# Tuning a minibinder against a Paraburkholderia dirigent protein

The target is a dirigent protein from Paraburkholderia.

Target sequence: MNQTSSAQERGKIFYEVSGENSKYTLLHLLDVEDTPGHSLALYELHRTFPKGALMFAGVSATEQWLRGTVDTVDGNGTVIGYGFYNLENGYKIFGRFDGISQSATGQSPDVRTVIGSTVLTGGTGKMRGIRGILHFVTNTDVSKSLNESKCEGEYWMEKE

Starting binder sequence: KSEVDIVLEMKQQAYNKLKAALETKTPPLPLILKQARIEKAFVEQFEKKNPDATPEQKATIQKLKKLFTDLIAETEKAMS

This is the structural model for those sequences.
């Protein structure tokens, strides 16, 4: 016999996105030159999702846009930015993310894992009240413009 | 591989990378602490939502809870 939680409208998120579906559309790097390997980056990333792979309140997400900055020494440092999901019904869901970039000793500093979280901050239309927290593990190789990610978390609807 | 196993692998990887980040020369301590707390809270809720996890999965959950608890304490000490 199954019982459901009494928590209001908490939806579960789990998705994976491969490099084929997660493409840098802008990736600019600047060497800071105050210490070896200190790099700043500005990036834009476009992700696509097959129908049903990512759902918010029963509506399929079609794509995600991310815009962020990276501040690292030898691939170790911080990532911050903003993004949104486009849903198949024309609504958007907005988020703010931050994470920690780590590159293993003895690896190219371009090969990194970013561990972080996204706070869902609202959306358009019937998604205006959406809130959530998502957790991601993103593997990157800057030299190959490679980005792939796994994400899990929860969302809920709040009155505005 | 089950979805539970994939999520637990993600959390193990998150721990490993956060621990490594803590050991760099200029670790971003406030962000490491924030993320470690978020991950610990997630693992606690994940345990509750997966009562039918296998004994091996339950053991991994307990290990991860301890690892993030220890990471939080270590990070707090580094900040003091």
């Amino acid at each position: 016999m199954n019982q459901t939680s009494s928590a209001q409208e908490r939806g579960k998120i789990f998705y994976e996105v491969s490099g084929e579906n997660s493409k840098y559309t802008l990736l600019h790097l600047l060497d800071v030159e105050d210490t070896p390997g200190h790099s700043l980056a500005l990036y834009e990333l476009h992700r696509t999702f097959p129908k049903g792979a990512l759902m918010f309140a029963g509506v399929s997400a079609t794509e995600q846009w991310l815009r962020g900055t990276v501040d690292t020494v030898d691939g170790n440092g911080t990532v911050i930015g903003y993004g949104f999901y486009n849903l198949e019904n024309g609504y958007k869901i907005f988020g703010r993310f931050d994470g920690i970039s780590q590159s293993a000793t003895g690896q190219s500093p371009d090969v990194r894992t970013v561990i972080g979280s996204t706070v869902l901050t609202g959306g358009t239309g019937k998604m205006r009240g959406i809130r959530g927290i998502l957790h991601f593990v993103t593997n990157t190789d800057v030299s190959k413009s490679l980005n792939e990610s796994k994400c899990e978390g929860e969302y809920w609807m709040e009155k505005e | 591989k089950s979805e539970v196993d994939i999520v637990l692998e993600m959390k193990q990887q998150a721990y490993n990378k956060l621990k490594a980040a803590l050991e760099t020369k200029t670790p971003p301590l406030p962000l490491i602490l924030k993320q470690a707390r978020i991950e610990k809270a997630f693992v606690e809720q994940f345990e509750k939502k997966n009562p039918d996890a296998t004994p091996e999965q339950k053991a991994t959950i307990q290990k991860l809870k301890k690892l993030f608890t220890d990471l939080i304490a270590e990070t707090e000490k580094a900040m003091s």

All structures and binding effects described here are computed predictions, not measurements.

## The helices and their connecting loop

Problem: What does swapping K to D at position 49, in the binder's helix 2, do to predicted binding?

Solution: Predicted binding is far stronger, and this variant becomes the running best. K49 forms a salt bridge with target E154. D49 pairs instead with target K12, which loses its bridge to binder E3. The new pairing appears to outweigh the cost of placing a negative charge near E154.

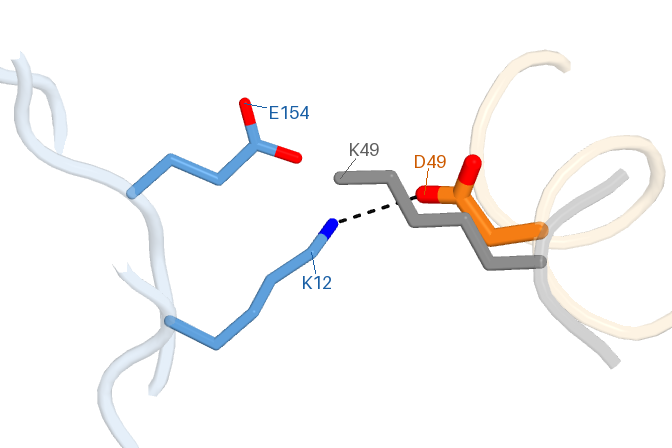
K to D at position 49, with the old side chain gray, the new one orange, and target K12 and E154 blue. The close-ups each come from a single predicted structure, whose polar contacts are dashed; the discussion ignores those that don't recur across predictions.

Problem: How does P to T at position 28, in the binder's loop, compare with the running best?

Solution: Predicted affinity is much lower. Proline touches target T78 and I100, whereas threonine keeps only T78. Binder T24 also leaves target N76, and binder Q35 leaves target I100. Proline's rigid ring may hold the loop in a shape that supports these contacts.

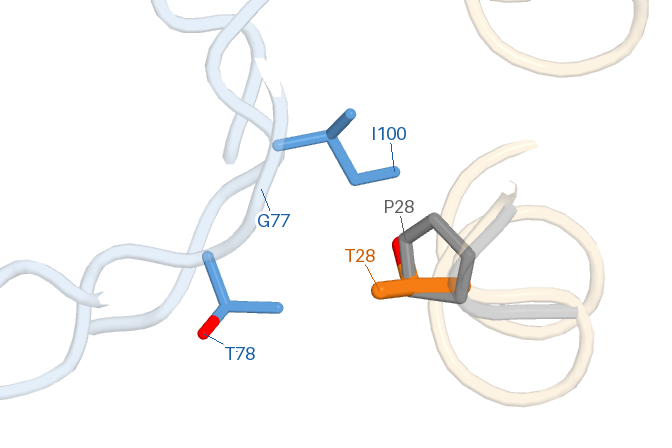
P to T at position 28, beside target G77, T78 and I100.

Problem: What follows from I to Y at position 6, in helix 1?

Solution: The swap is computed to be highly unfavorable. I6 rests against target F14. The tyrosine variant cannot be placed reliably on the target, so there are no new contacts to interpret, and crowding by the larger ring is only a possibility.

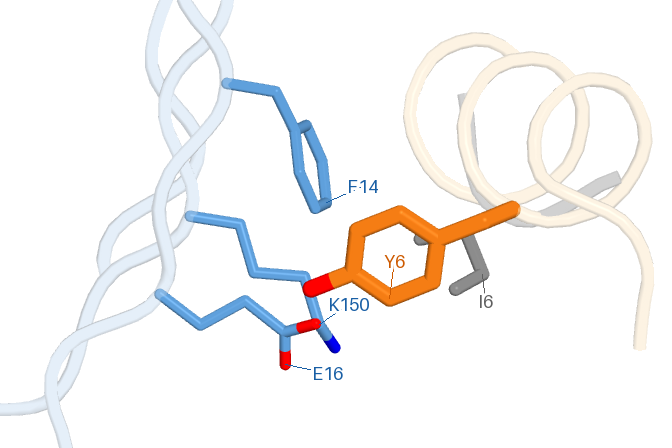
I to Y at position 6, overlaid on the earlier design's pose near target F14, E16 and K150.

Problem: This round swaps L to I at position 18, also in helix 1. What is the effect?

Solution: Predicted binding is far weaker, although both isomers contact target I100 and I115. Elsewhere, binder K17 loses its hydrogen bond to target Q102, while binder M10 and T24 lose target E152 and N76, respectively. Branching nearer the backbone may shift how the helix sits.

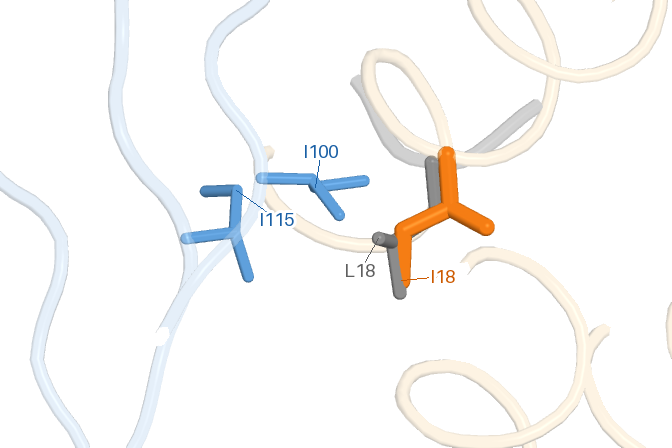
L to I at position 18, with target I100 and I115.

Problem: How does T to N at position 24, in the loop, fare?

Solution: Predicted affinity is sharply lower. T24 touches target N76, while N24 hydrogen-bonds to target Q102, as does the backbone of binder A21. Meanwhile binder K17 loses its bond to Q102, and binder L18 comes off target I100 and I115. The new polar contacts seem a poor trade for that hydrophobic packing.

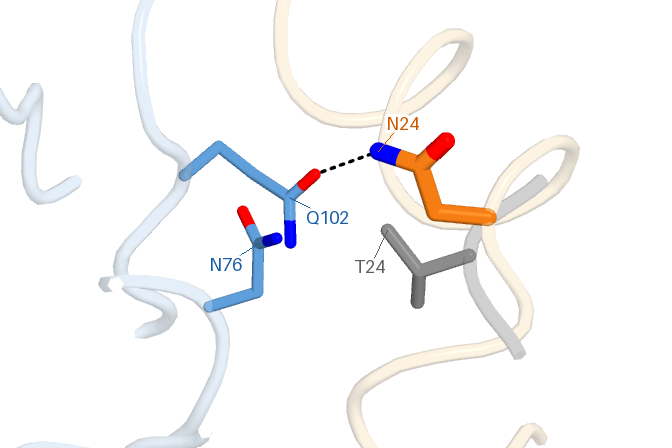
T to N at position 24, with target N76 and Q102.

## Helix 2 against the target's strands

Problem: What happens with Q to L at position 35?

Solution: Predicted binding is weaker. Q35 lies against target I100, I115 and G116 and hydrogen-bonds to the G116 backbone. Leucine's side chain cannot make that bond and touches only G116. Binder K17 also loses its bond to target Q102. Position 35 seems to reward packing combined with a polar group.

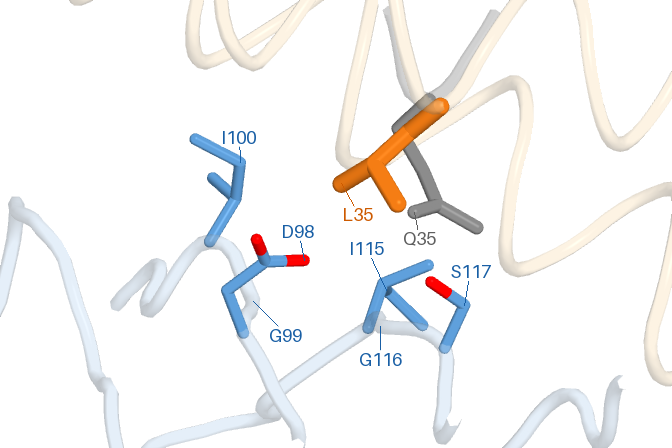
Q to L at position 35, near target I100, I115, G116 and S117.

Problem: Further along helix 2, how does F to K at position 42 affect the prediction?

Solution: It is computed to be unfavorable. Both side chains contact target H135 and E152, and lysine adds salt bridges to target E152 and E154. However, binder P28 and L31 lose target T78. Charged groups must shed water to pair, so the bridges may not repay the loss of a broad aromatic face.

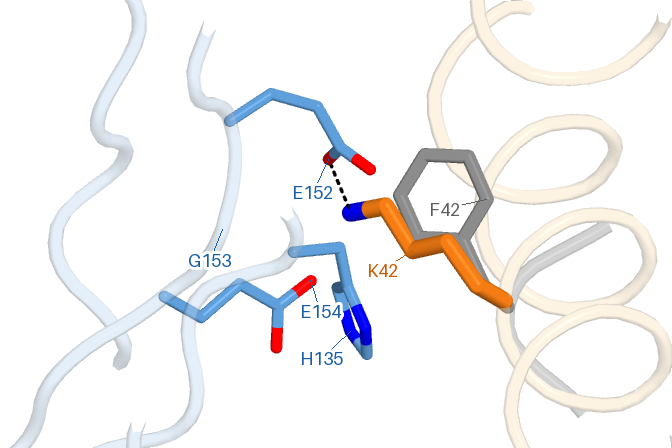
F to K at position 42, with target H135, E152 and E154.

Problem: What does I to M at position 38 do?

Solution: Predicted affinity is far lower. I38 touches target H135, and methionine also reaches target S117. Contacts around the loop rearrange, with binder P28 losing target T78 and binder L31 losing target I100. The longer side chain may disturb the seating of helix 2.

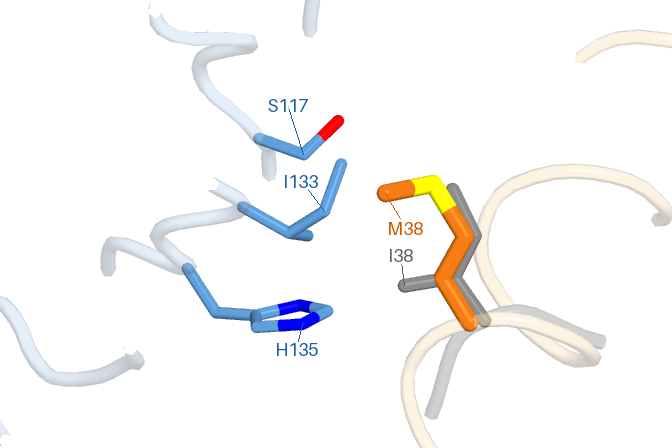
I to M at position 38, beside target S117, I133 and H135.

## The contact face of helix 1

Problem: How does Q to L at position 13 compare with the running best?

Solution: Predicted binding is about the same, so Q13 stays. Either side chain rests on target V137, and making this one hydrophobic adds no partner.

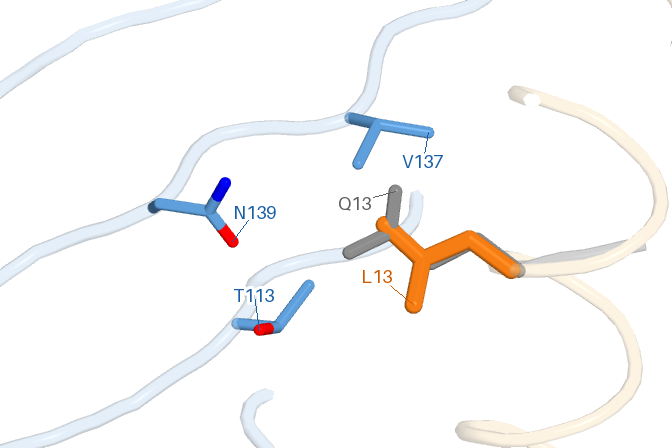
Q to L at position 13, near target T113, V137 and N139.

Problem: What is the outcome of K to H at position 17?

Solution: Predicted affinity is lower. K17 lies along target Q102, T113 and I115 and hydrogen-bonds to Q102. Histidine keeps that packing, adds target I100 and bonds to the I100 backbone instead. Further away, binder E3 and V7 lose target F14, and binder M10 loses target V137. Accommodating the ring may loosen the start of the helix.

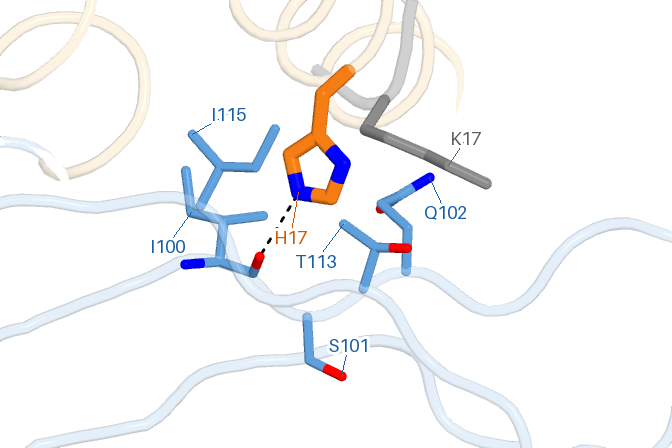
K to H at position 17, with target I100, Q102, T113 and I115.

Problem: What is the outcome of K to V at position 17?

Solution: Predicted affinity is higher, and V17 joins D49 in the running best. Valine gives up lysine's hydrogen bond but contacts target I100, Q102, T113 and I115. Binder V7 gains target E152 and binder A21 gains Q102, though some packing is lost elsewhere. Histidine also reaches I100, so valine's advantage more likely lies in its compact, nonpolar shape beside the target's isoleucines.

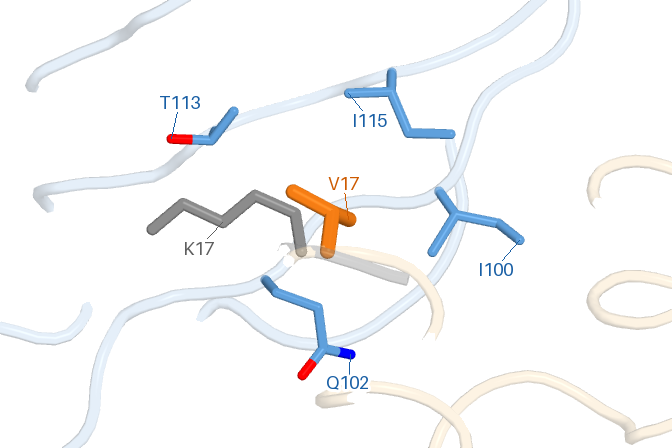
K to V at position 17, with target I100, Q102, T113 and I115.

## Charges around target K12 and F14

Problem: This round swaps E to R at position 3, near the start of helix 1. What results?

Solution: Predicted binding is essentially unchanged, and E3 is retained. Both residues touch target F14. In the running best E3 has no salt bridge to lose, which may explain why its charge can be reversed.

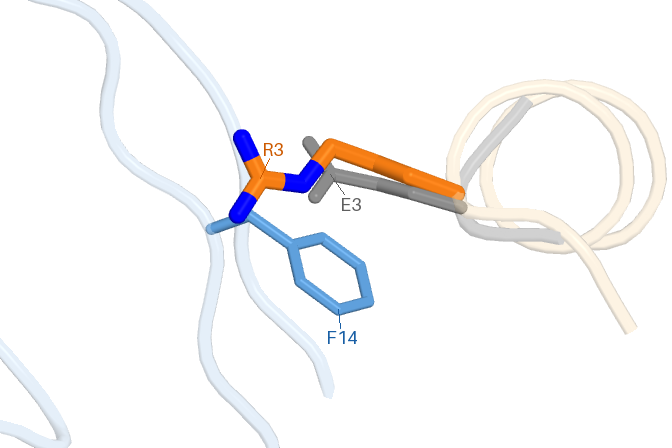
E to R at position 3, beside target F14.

Problem: How does D to E at position 49, in helix 2, fare?

Solution: The swap is computed to be roughly neutral, so D49 stays. Both acids bridge to target K12 and sit near the like charge of target E154. Together with the lysine comparison, this suggests that negative charge matters more here than length.

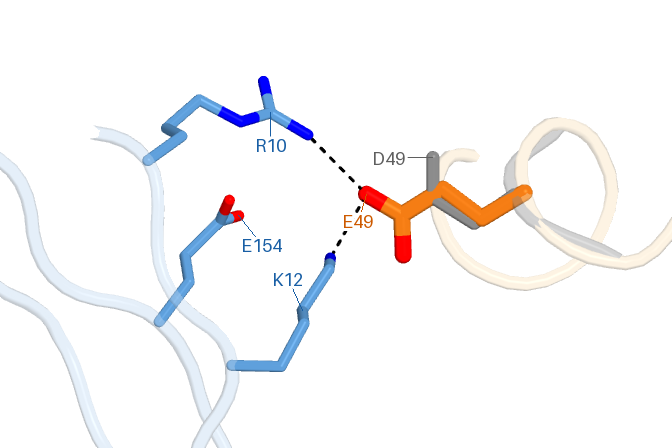
D to E at position 49, with target R10, K12 and E154.

## The middle of the interface

Problem: What comes of Q to H at position 35, in helix 2?

Solution: Predicted binding is stronger, and H35 enters the running best. Before this swap, Q35 touches target I115 and G116 and hydrogen-bonds to target S117. Histidine bonds to target D98 and fits against D98, I115, G116 and S117. Binder L31 gains target T78 and I100, and binder I32 also gains I100. Unlike leucine, the ring offers both a flat surface and hydrogen bonding, which plausibly suits this partly polar patch.

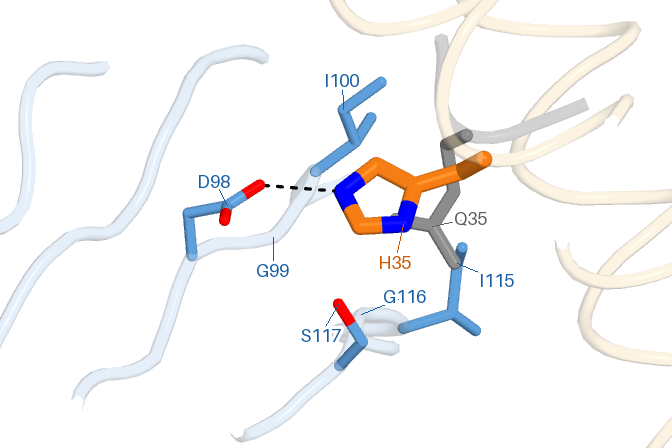
Q to H at position 35, with target D98, I115, G116 and S117.

Problem: In helix 1, what does E in place of glutamine do, in the swap Q to E at position 13?

Solution: Predicted affinity hardly moves, and the running best stands. Glutamate keeps glutamine's contact with target V137 and adds target T113, but forms no salt bridge.

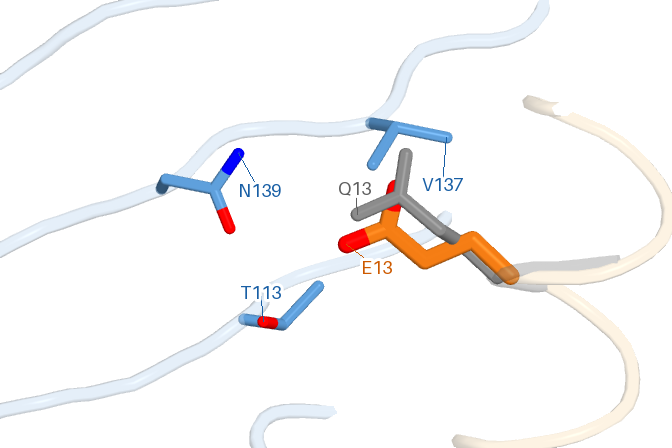
Q to E at position 13, near target T113, V137 and N139.

Problem: How does I to V at position 38, in helix 2, compare?

Solution: Predicted binding is similar, so I38 remains. In this running best, isoleucine only grazes target S117, I133 and H135, and valine grazes I133 and H135. With so little packing to lose, the position seems to tolerate a shorter side chain more readily than the longer methionine.

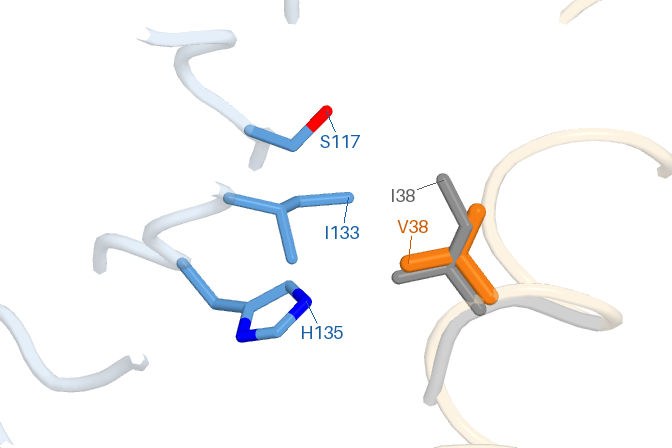
I to V at position 38, beside target S117, I133 and H135.

Problem: What is the effect of Q to T at position 13, in helix 1?

Solution: It is computed to make little difference, and Q13 is kept. Threonine preserves the contact with target V137. Binder D49 is no longer close to target E154, but that relief brings no evident gain.

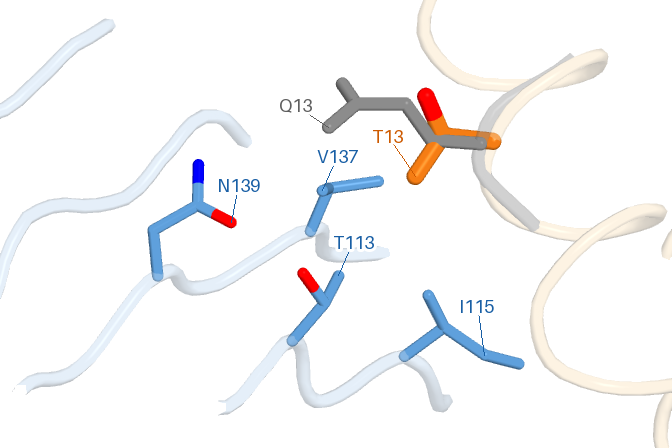
Q to T at position 13, with target T113, I115, V137 and N139.

## The whole interface

The best design overall carries K to D at position 49, K to V at position 17 and Q to H at position 35. Its interface is modelled with confidence, and its predicted binding is far stronger than that of the starting design.

Final binder sequence: KSEVDIVLEMKQQAYNVLKAALETKTPPLPLILKHARIEKAFVEQFEKDNPDATPEQKATIQKLKKLFTDLIAETEKAMS

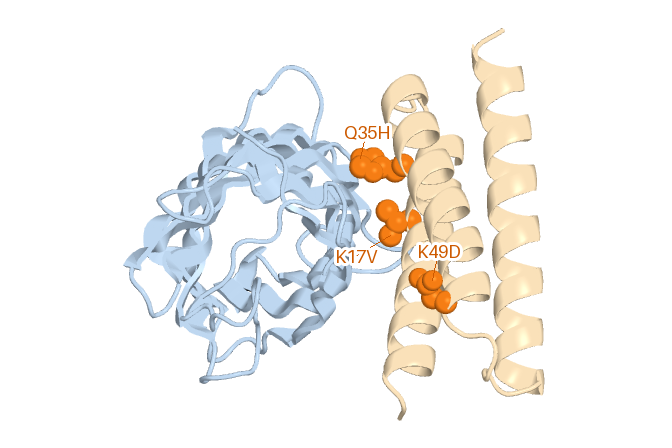
The final complex, with the target pale blue, the binder pale orange, and side chains that differ from the start as orange spheres.

The predictions favor a largely hydrophobic face laid across the target's strands. Binder I6 and V7 cover target F14, and binder M10 spans target V137 and K150 to E152. Binder V17, L18, L31 and I32 gather around target I100 and I115, while the ring of binder F42 meets target H135 and E152. A compact nonpolar residue is favored at position 17, leucine at 18 and proline at 28.

Among polar contacts, the predictions favor an acid at binder position 49, facing target K12, and a side chain at 35 that both packs and hydrogen-bonds, with histidine the best of those tried. Binder K11 and K34 also form salt bridges with target E152 and D98, respectively, though no swap tests them. Positions 3 and 13 tolerate every replacement tried.

For predicted affinity, the binder residues to avoid are tyrosine at 6, histidine at 17, isoleucine at 18, asparagine at 24, threonine at 28, leucine at 35, methionine at 38 and lysine at 42 or 49. Several of these add a local contact while packing is lost elsewhere, so a swap is best judged across the whole interface.